The most distinctive residue of this site is a loop glutamate near the N terminus of the target, a DUF4248 domain-containing protein from Bacteroides. In the starting nanobody, it was surrounded by a cluster of arginines.

Target sequence: MENHCIEEPFVIRSYSKSELAHLYNPDMPIVPAMRKMRYWISRNPDLHKAMYQAAESPGDHRYTRRQVRLIVNTLGEP

Starting nanobody: DVQLQESGGGLVQAGGSLRLSCAASGSIFSLDQIGWWRQAPGKEREFVARIRRSGSIRLADSVKGRFTISIDSAENTLALQMNRLKPEDTAVYYCFALSSGAYWGQGTQVTVSS

Predicted complex (target, then binder):
Amino acid sequence: MENHCIEEPFVIRSYSKSELAHLYNPDMPIVPAMRKMRYWISRNPDLHKAMYQAAESPGDHRYTRRQVRLIVNTLGEP
Amino acid sequence: DVQLQESGGGLVQAGGSLRLSCAASGSIFSLDQIGWWRQAPGKEREFVARIRRSGSIRLADSVKGRFTISIDSAENTLALQMNRLKPEDTAVYYCFALSSGAYWGQGTQVTVSS
């Protein structure tokens, strides 16, 4: 029987923080998943610094497309 | 910390095959994901394939049907079987793992000549 675990391609675009956290950790509740995203970002100071160079802020509820590209280039595709 | 070591790169003619391996310092089954990215000259690094801890696989559209990603549990290695290689597949291939942080290998060169 063939394995049906092949996932669809990931698209670089803006995502809510909860959406992206879920994509990286789909088997985890949203709050822990978001905490893990923050942990991964904090472990990469250059990523953290780059993410907040423009109009983006840590308080935003979404990552911009630019931020998503930075995250993916550092943490891999979800 | 996870140490990753790629091997298996080289020169191959178009239509040929290569098998890349990536050895990990700890159990591959403890990682959130492990996979392959590549970077061609003058281009940004691009996703190739990854396996999640759950076993689900994502492949880039450009390699579907030609590349197969797998884990050899006995050897604790990640493999990328690359078939029907094209000159466009020429790149440095990087092993990547996500766990407590993001970990990248040093890369292995794959060159496909026509």

All structures and binding effects here are computed estimates that await experimental testing. Numbering is sequential along each chain rather than by an antibody scheme.

The glutamate, target E7, formed salt bridges with binder R50, R52 and R58 in CDR2. CDR3 lay against target Y24, W40 and L75, while framework residues met the target's C-terminal stretch. Each mutant carried one replacement in the binder and was compared with the running best, initially the starting nanobody.

## Mutant 1

The replacement was D to Q at position 32, in CDR1, where the aspartate formed a salt bridge with target K36. Predicted binding improved relative to the running best, and Q32 was carried forward. The glutamine hydrogen-bonded to the backbone of target Y24, while binder R52 lost its bond to that backbone. A longer, neutral side chain able to reach the main chain apparently outweighed the salt bridge.

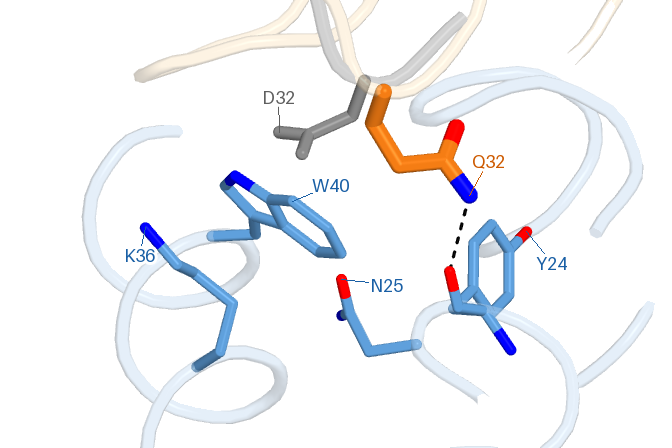
D to Q at position 32 near target Y24, N25, K36 and W40, with the old side chain gray, the new one orange and target residues blue. These views use one predicted model apiece and draw its polar contacts as dashes; the text follows the consensus of the predictions, so the two can differ.

## Mutant 2

I to T at position 57 changed a CDR2 residue that packed on target N3 and paired backbone to backbone with C5 and E7. The computed effect was unfavorable. Threonine retained only the E7 pairing, suggesting that the larger, nonpolar isoleucine helped hold the target's N-terminal segment alongside CDR2.

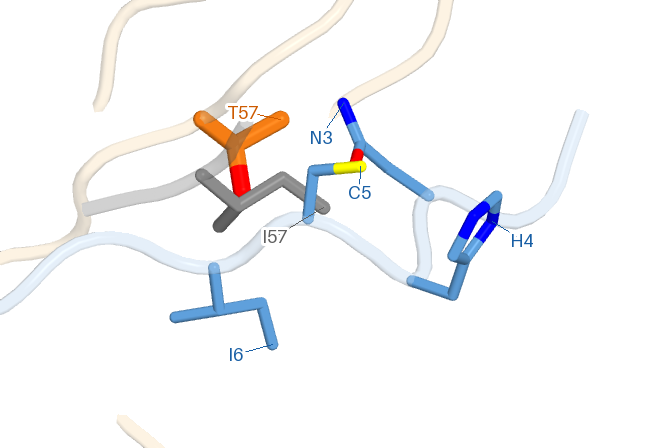
I to T at position 57, with target N3, H4, C5 and I6.

## Mutant 3

Q to M at position 33, in CDR1, replaced an amide that hydrogen-bonded to the backbone of target E77. The change greatly weakened predicted binding. Methionine packed on target Y24, G76 and E77, but this probably could not compensate for leaving a backbone polar group without its partner.

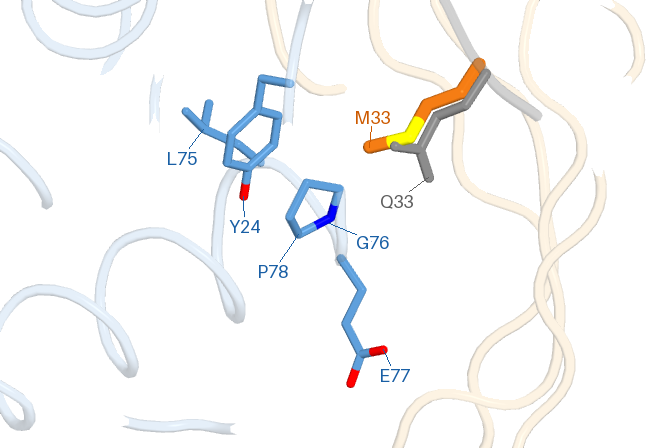
Q to M at position 33, with target Y24 and L75 to P78.

## Mutant 4

R to E at position 58 reversed a charge in CDR2. The arginine formed salt bridges with target E7 and E77, hydrogen-bonded to the E8 and P78 backbones, and packed on F10. Binding was expected to become much weaker. The complex could not be modelled reliably, plausibly because the new carboxylate was repelled by the glutamates that arginine had bridged.

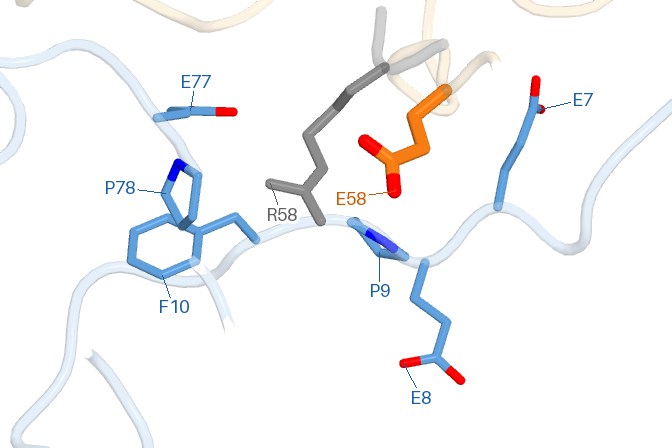
R to E at position 58, with target E7 to F10, E77 and P78.

## Mutant 5

Q to L at position 33 put a branched hydrocarbon in place of the glutamine bonded to the target E77 backbone. Predicted binding fell relative to the running best. Leucine rested against target P78 and, like methionine, probably lost ground by offering nonpolar contact where a hydrogen bond had been.

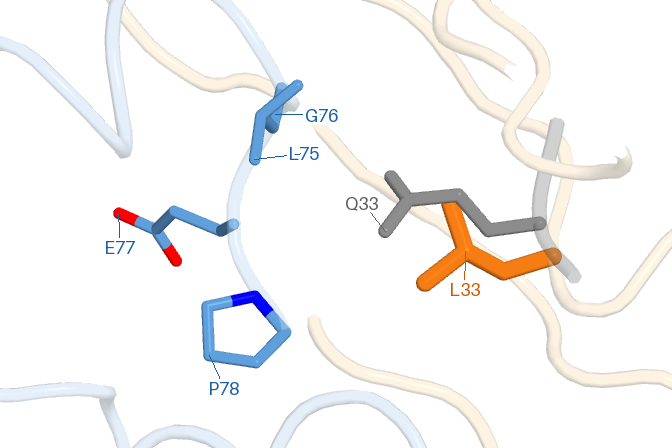
Q to L at position 33, with target L75, G76, E77 and P78.

## Mutant 6

L to I at position 98 altered the CDR3 residue nestled against target Y24, W40 and L75. The computed effect was strongly unfavorable, and the binder's placement became uncertain. Isoleucine has the same volume as leucine but branches closer to the backbone, so this hydrophobic patch appeared sensitive to shape.

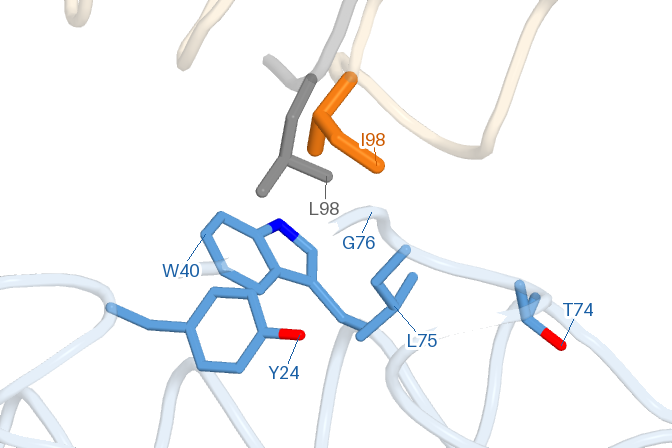
L to I at position 98, with target Y24, W40 and T74 to G76.

## Mutant 7

L to W at position 98 offered a large aromatic ring to the patch that leucine occupied among target Y24, W40 and L75. This sharply weakened predicted binding. No dependable arrangement of the complex emerged; the indole may have been too bulky for the space.

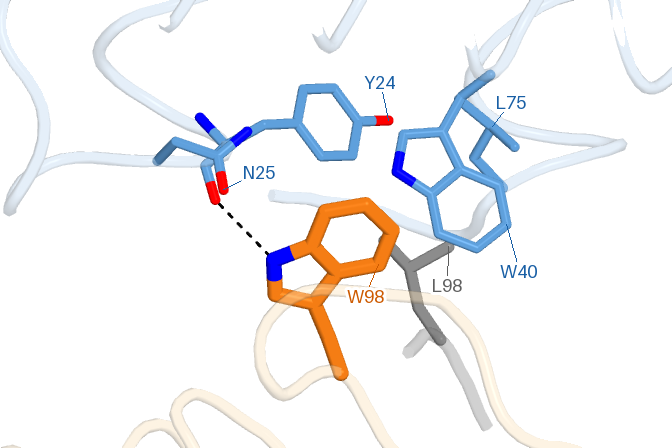
L to W at position 98, with target Y24, N25, W40 and L75.

## Mutant 8

S to G at position 100 removed a CDR3 side chain that only grazed target Y39, W40 and R43. Binding was expected to become far weaker, and the binding geometry was left unresolved. Such light contacts did not explain the loss, although glycine's flexibility may have loosened the loop carrying binder L98.

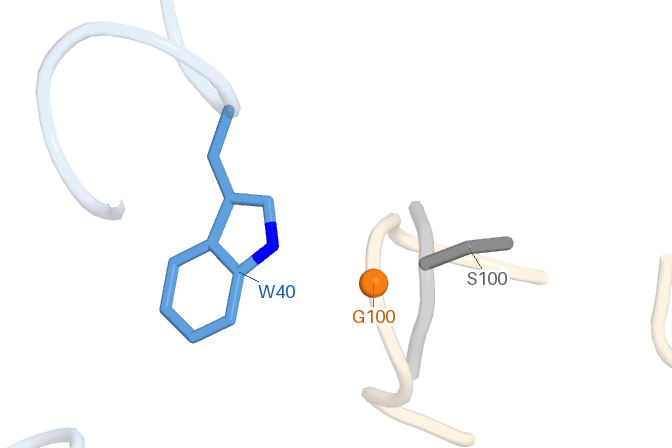
S to G at position 100, with target W40.

## Mutant 9

Q to K at position 33 placed a positive charge where glutamine bonded to the target E77 backbone. Predicted binding dropped steeply relative to the running best. Yet lysine hydrogen-bonded to the backbones of target L75, G76 and E77, and binder R52 regained its bond to target Y24. These contacts did not account for the result; partly burying a charge may have been costly.

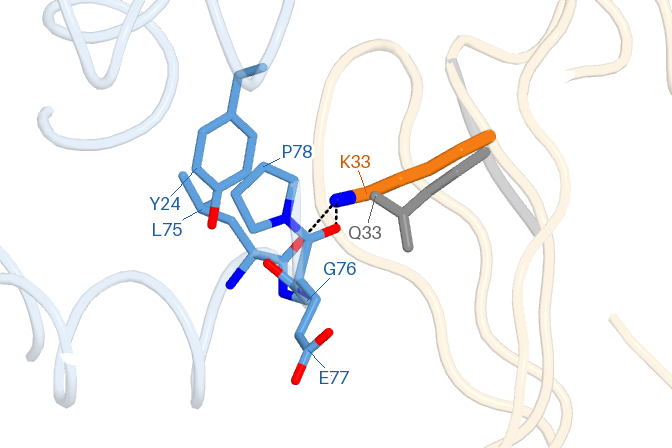
Q to K at position 33, with target Y24 and L75 to P78.

## Mutant 10

L to P at position 59 changed a CDR2 residue in marginal contact with target I6. The computed effect was neutral, and leucine was retained. Proline packed against I6, but this peripheral contact seemed to add little.

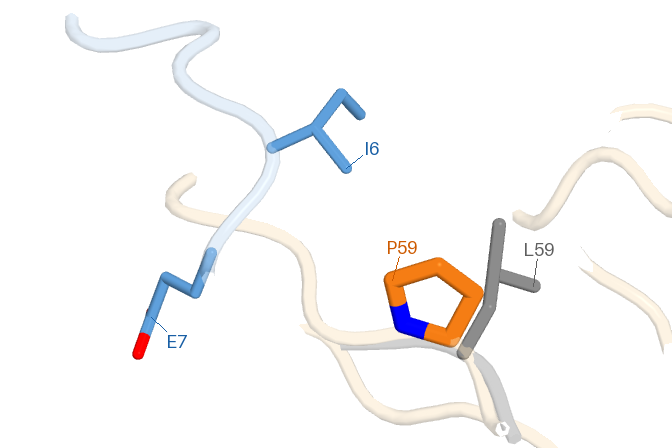
L to P at position 59, with target I6 and E7.

## Mutant 11

G to N at position 101 added a side chain at a CDR3 position that just brushed target W40. The change strengthened predicted binding, and this mutant became the running best. Asparagine packed on target R43 and hydrogen-bonded to N44. The binder's S100 backbone also gained a bond to target R43, and binder R52 recovered its bond to the target Y24 backbone. The small amide probably extended the interface to unused polar partners while steadying the loop.

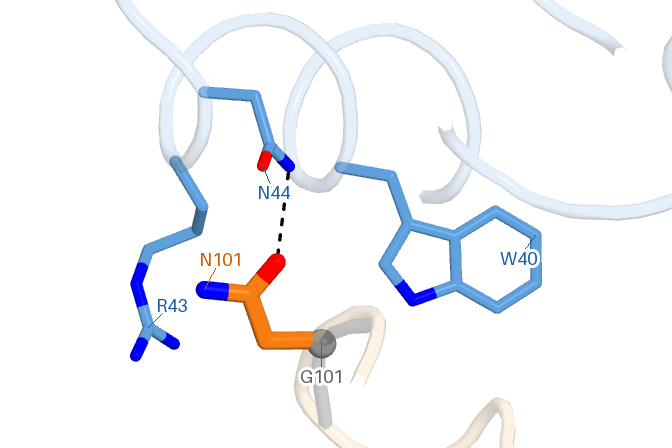
G to N at position 101, with target W40, R43 and N44.

## Mutant 12

L to Y at position 98 substituted a phenol for the leucine contacting target Y24, W40 and L75. Binding was expected to become much weaker. No trustworthy model of the complex resulted, consistent with a space that accommodated leucine better than a long, flat ring.

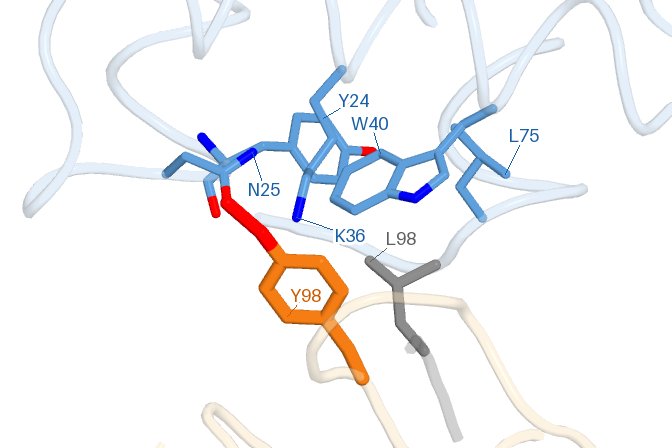
L to Y at position 98, with target Y24, N25, K36, W40 and L75.

## Mutant 13

S to D at position 54 introduced an acid into CDR2, where serine scarcely reached target N3. Predicted binding was essentially unchanged, so serine stayed. Aspartate made no persistent target contact and presumably faced solvent. Binder R52 lost its bond to the target Y24 backbone without evident cost.

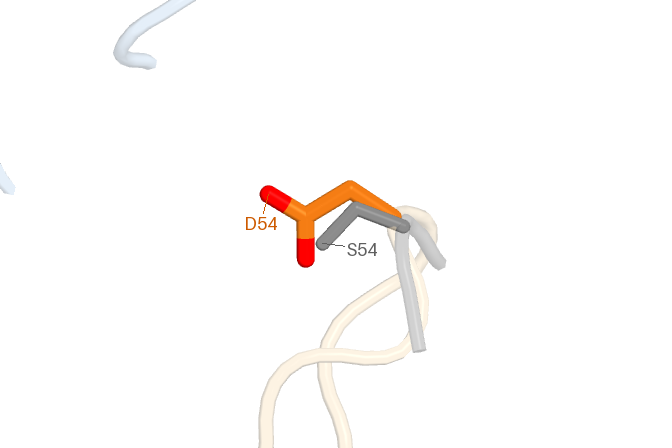
S to D at position 54, with no target residue close enough to be drawn.

## Mutant 14

G to E at position 55 changed the next CDR2 residue, which also lay at the fringe of target N3. The computed effect was neutral, and the replacement was not kept. Glutamate packed on target H4 and hydrogen-bonded to it through both backbone and side chain. Any gain may have been offset by the cost of ordering a flexible terminus.

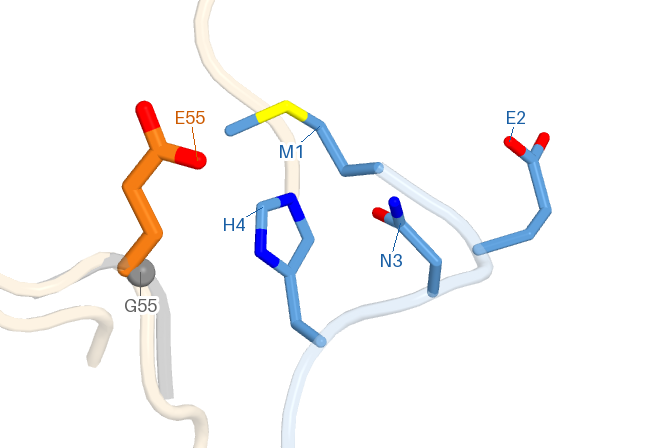
G to E at position 55, with target M1, E2, N3 and H4.

## Mutant 15

L to V at position 98 shortened the side chain lying against target Y24, W40 and L75. This severely weakened predicted binding and left the docking uncertain. With smaller, isomeric and larger residues all disfavored, the patch seemed to require leucine's particular reach and branching.

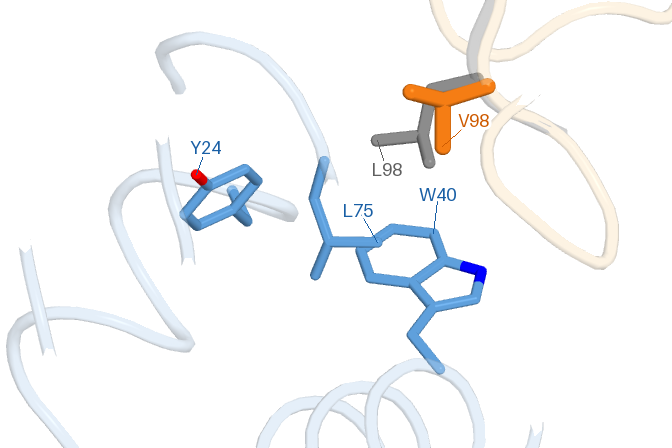
L to V at position 98, with target Y24, W40 and L75.

## Mutant 16

Q to R at position 33 exchanged the amide bonded to the target E77 backbone for a guanidinium group. Binding was expected to become weaker. Arginine instead packed on target Y24 and bonded to its backbone. Binder W104 gained a bond to the target T74 backbone, but binder R52 and S100 lost theirs to target Y24 and R43. Across the variants tried, glutamine's length and neutral polarity appeared to fit best.

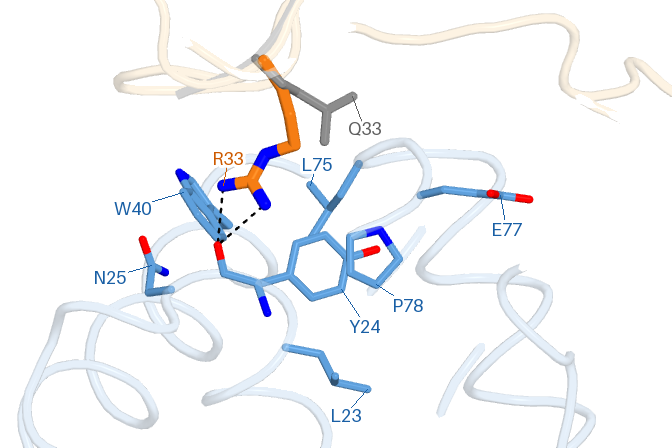
Q to R at position 33, with target L23 to N25, W40, L75, E77 and P78.

## Mutant 17

Q to W at position 32 enlarged a residue that by then packed on target W40 as well as bonding to the Y24 backbone. Predicted binding declined relative to the running best. Tryptophan kept both contacts and added packing on target N25, but binder R52 lost its salt bridge to target E7 and its bond to Y24. The ring may have displaced this arginine.

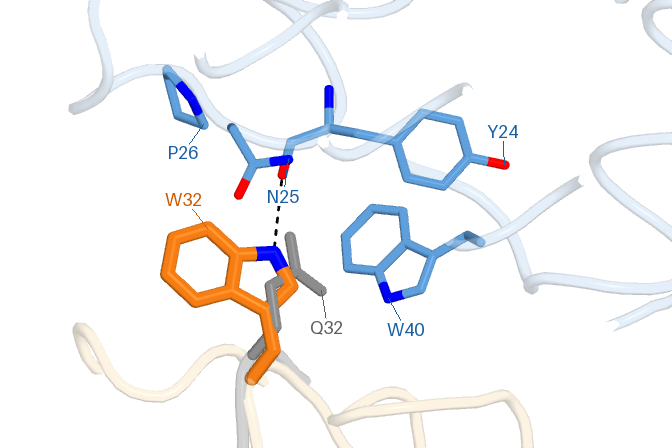
Q to W at position 32, with target Y24, N25, P26 and W40.

## Mutant 18

F to M at position 96, at the base of CDR3, replaced a ring that packed on target L75 and G76. The computed effect was neutral, and phenylalanine remained. Methionine preserved that packing, and binder W104 gained a hydrogen bond to the target T74 backbone. The aromatic ring therefore seemed dispensable.

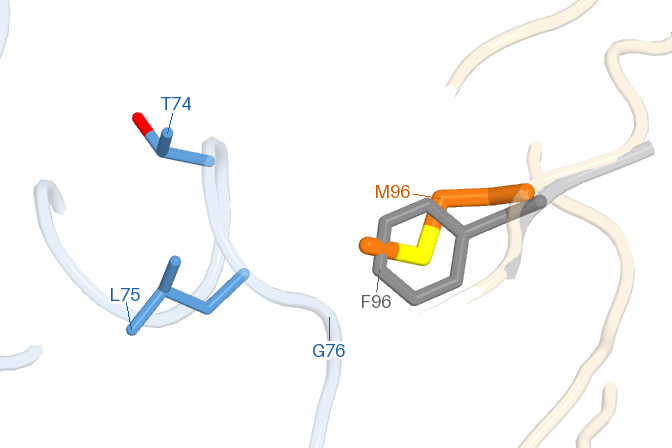
F to M at position 96, with target T74, L75 and G76.

## Mutant 19

F to T at position 96 put a small polar residue in place of the ring against target L75 and G76. The change strengthened predicted binding and was kept. Threonine had no lasting target contact, but binder framework residues R45 and W104 gained hydrogen bonds to the backbones of target N73 and T74, respectively. Removing bulk may have let the target settle against the framework. The W104 bond alone was an unlikely explanation, since it also appeared with methionine.

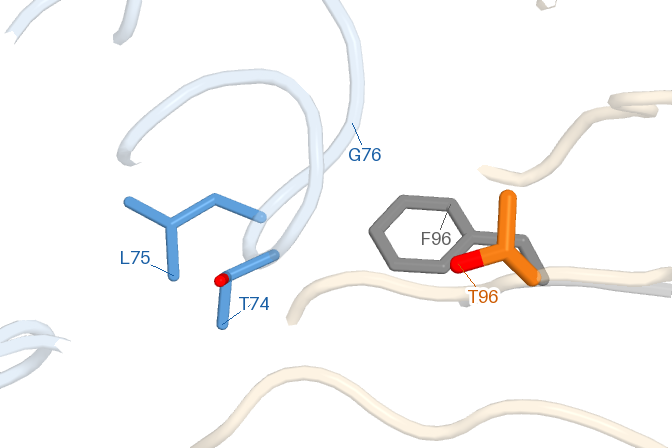
F to T at position 96, with target T74, L75 and G76.

## Final design and site preferences

The best design overall combined D to Q at position 32, G to N at position 101 and F to T at position 96. Its predicted binding was far better than that of the starting nanobody, and its interface was modelled with confidence.

Final nanobody: DVQLQESGGGLVQAGGSLRLSCAASGSIFSLQQIGWWRQAPGKEREFVARIRRSGSIRLADSVKGRFTISIDSAENTLALQMNRLKPEDTAVYYCTALSSNAYWGQGTQVTVSS

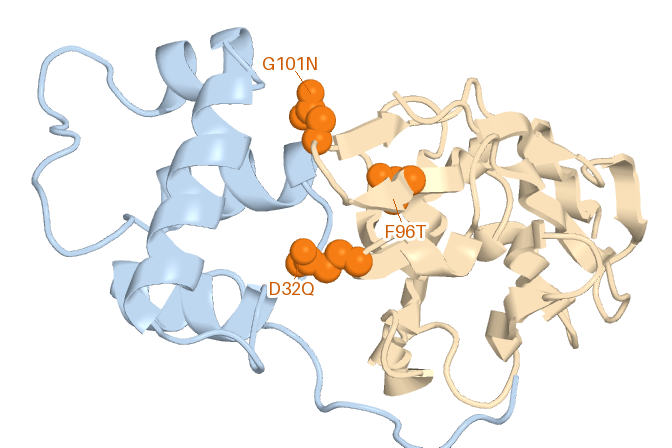
The final complex, with the target pale blue, the binder pale orange and side chains that differ from the start as orange spheres.

The predictions favored two anchors: leucine at binder position 98, fitted against target Y24, W40 and L75, and arginine at 58, facing the acidic region around target E7. Binder R50 and R52 shared that glutamate but were not varied. Isoleucine at 57 supported backbone pairing with the target's N-terminal segment.

Around these anchors, the models preferred neutral amides: glutamine at 32 for target Y24 and N25, glutamine at 33 for the E77 backbone, and asparagine at 101 for R43 and N44. Small threonine was favored at 96, while the replacements at 54, 55 and 59 made little difference.

The predictions argued against reshaping L98, placing an acid at 58, and using hydrophobic or positive residues at 33, tryptophan at 32, threonine at 57 or glycine at 100. Added contacts alone were a poor guide to computed binding, especially when a neighboring interaction was lost.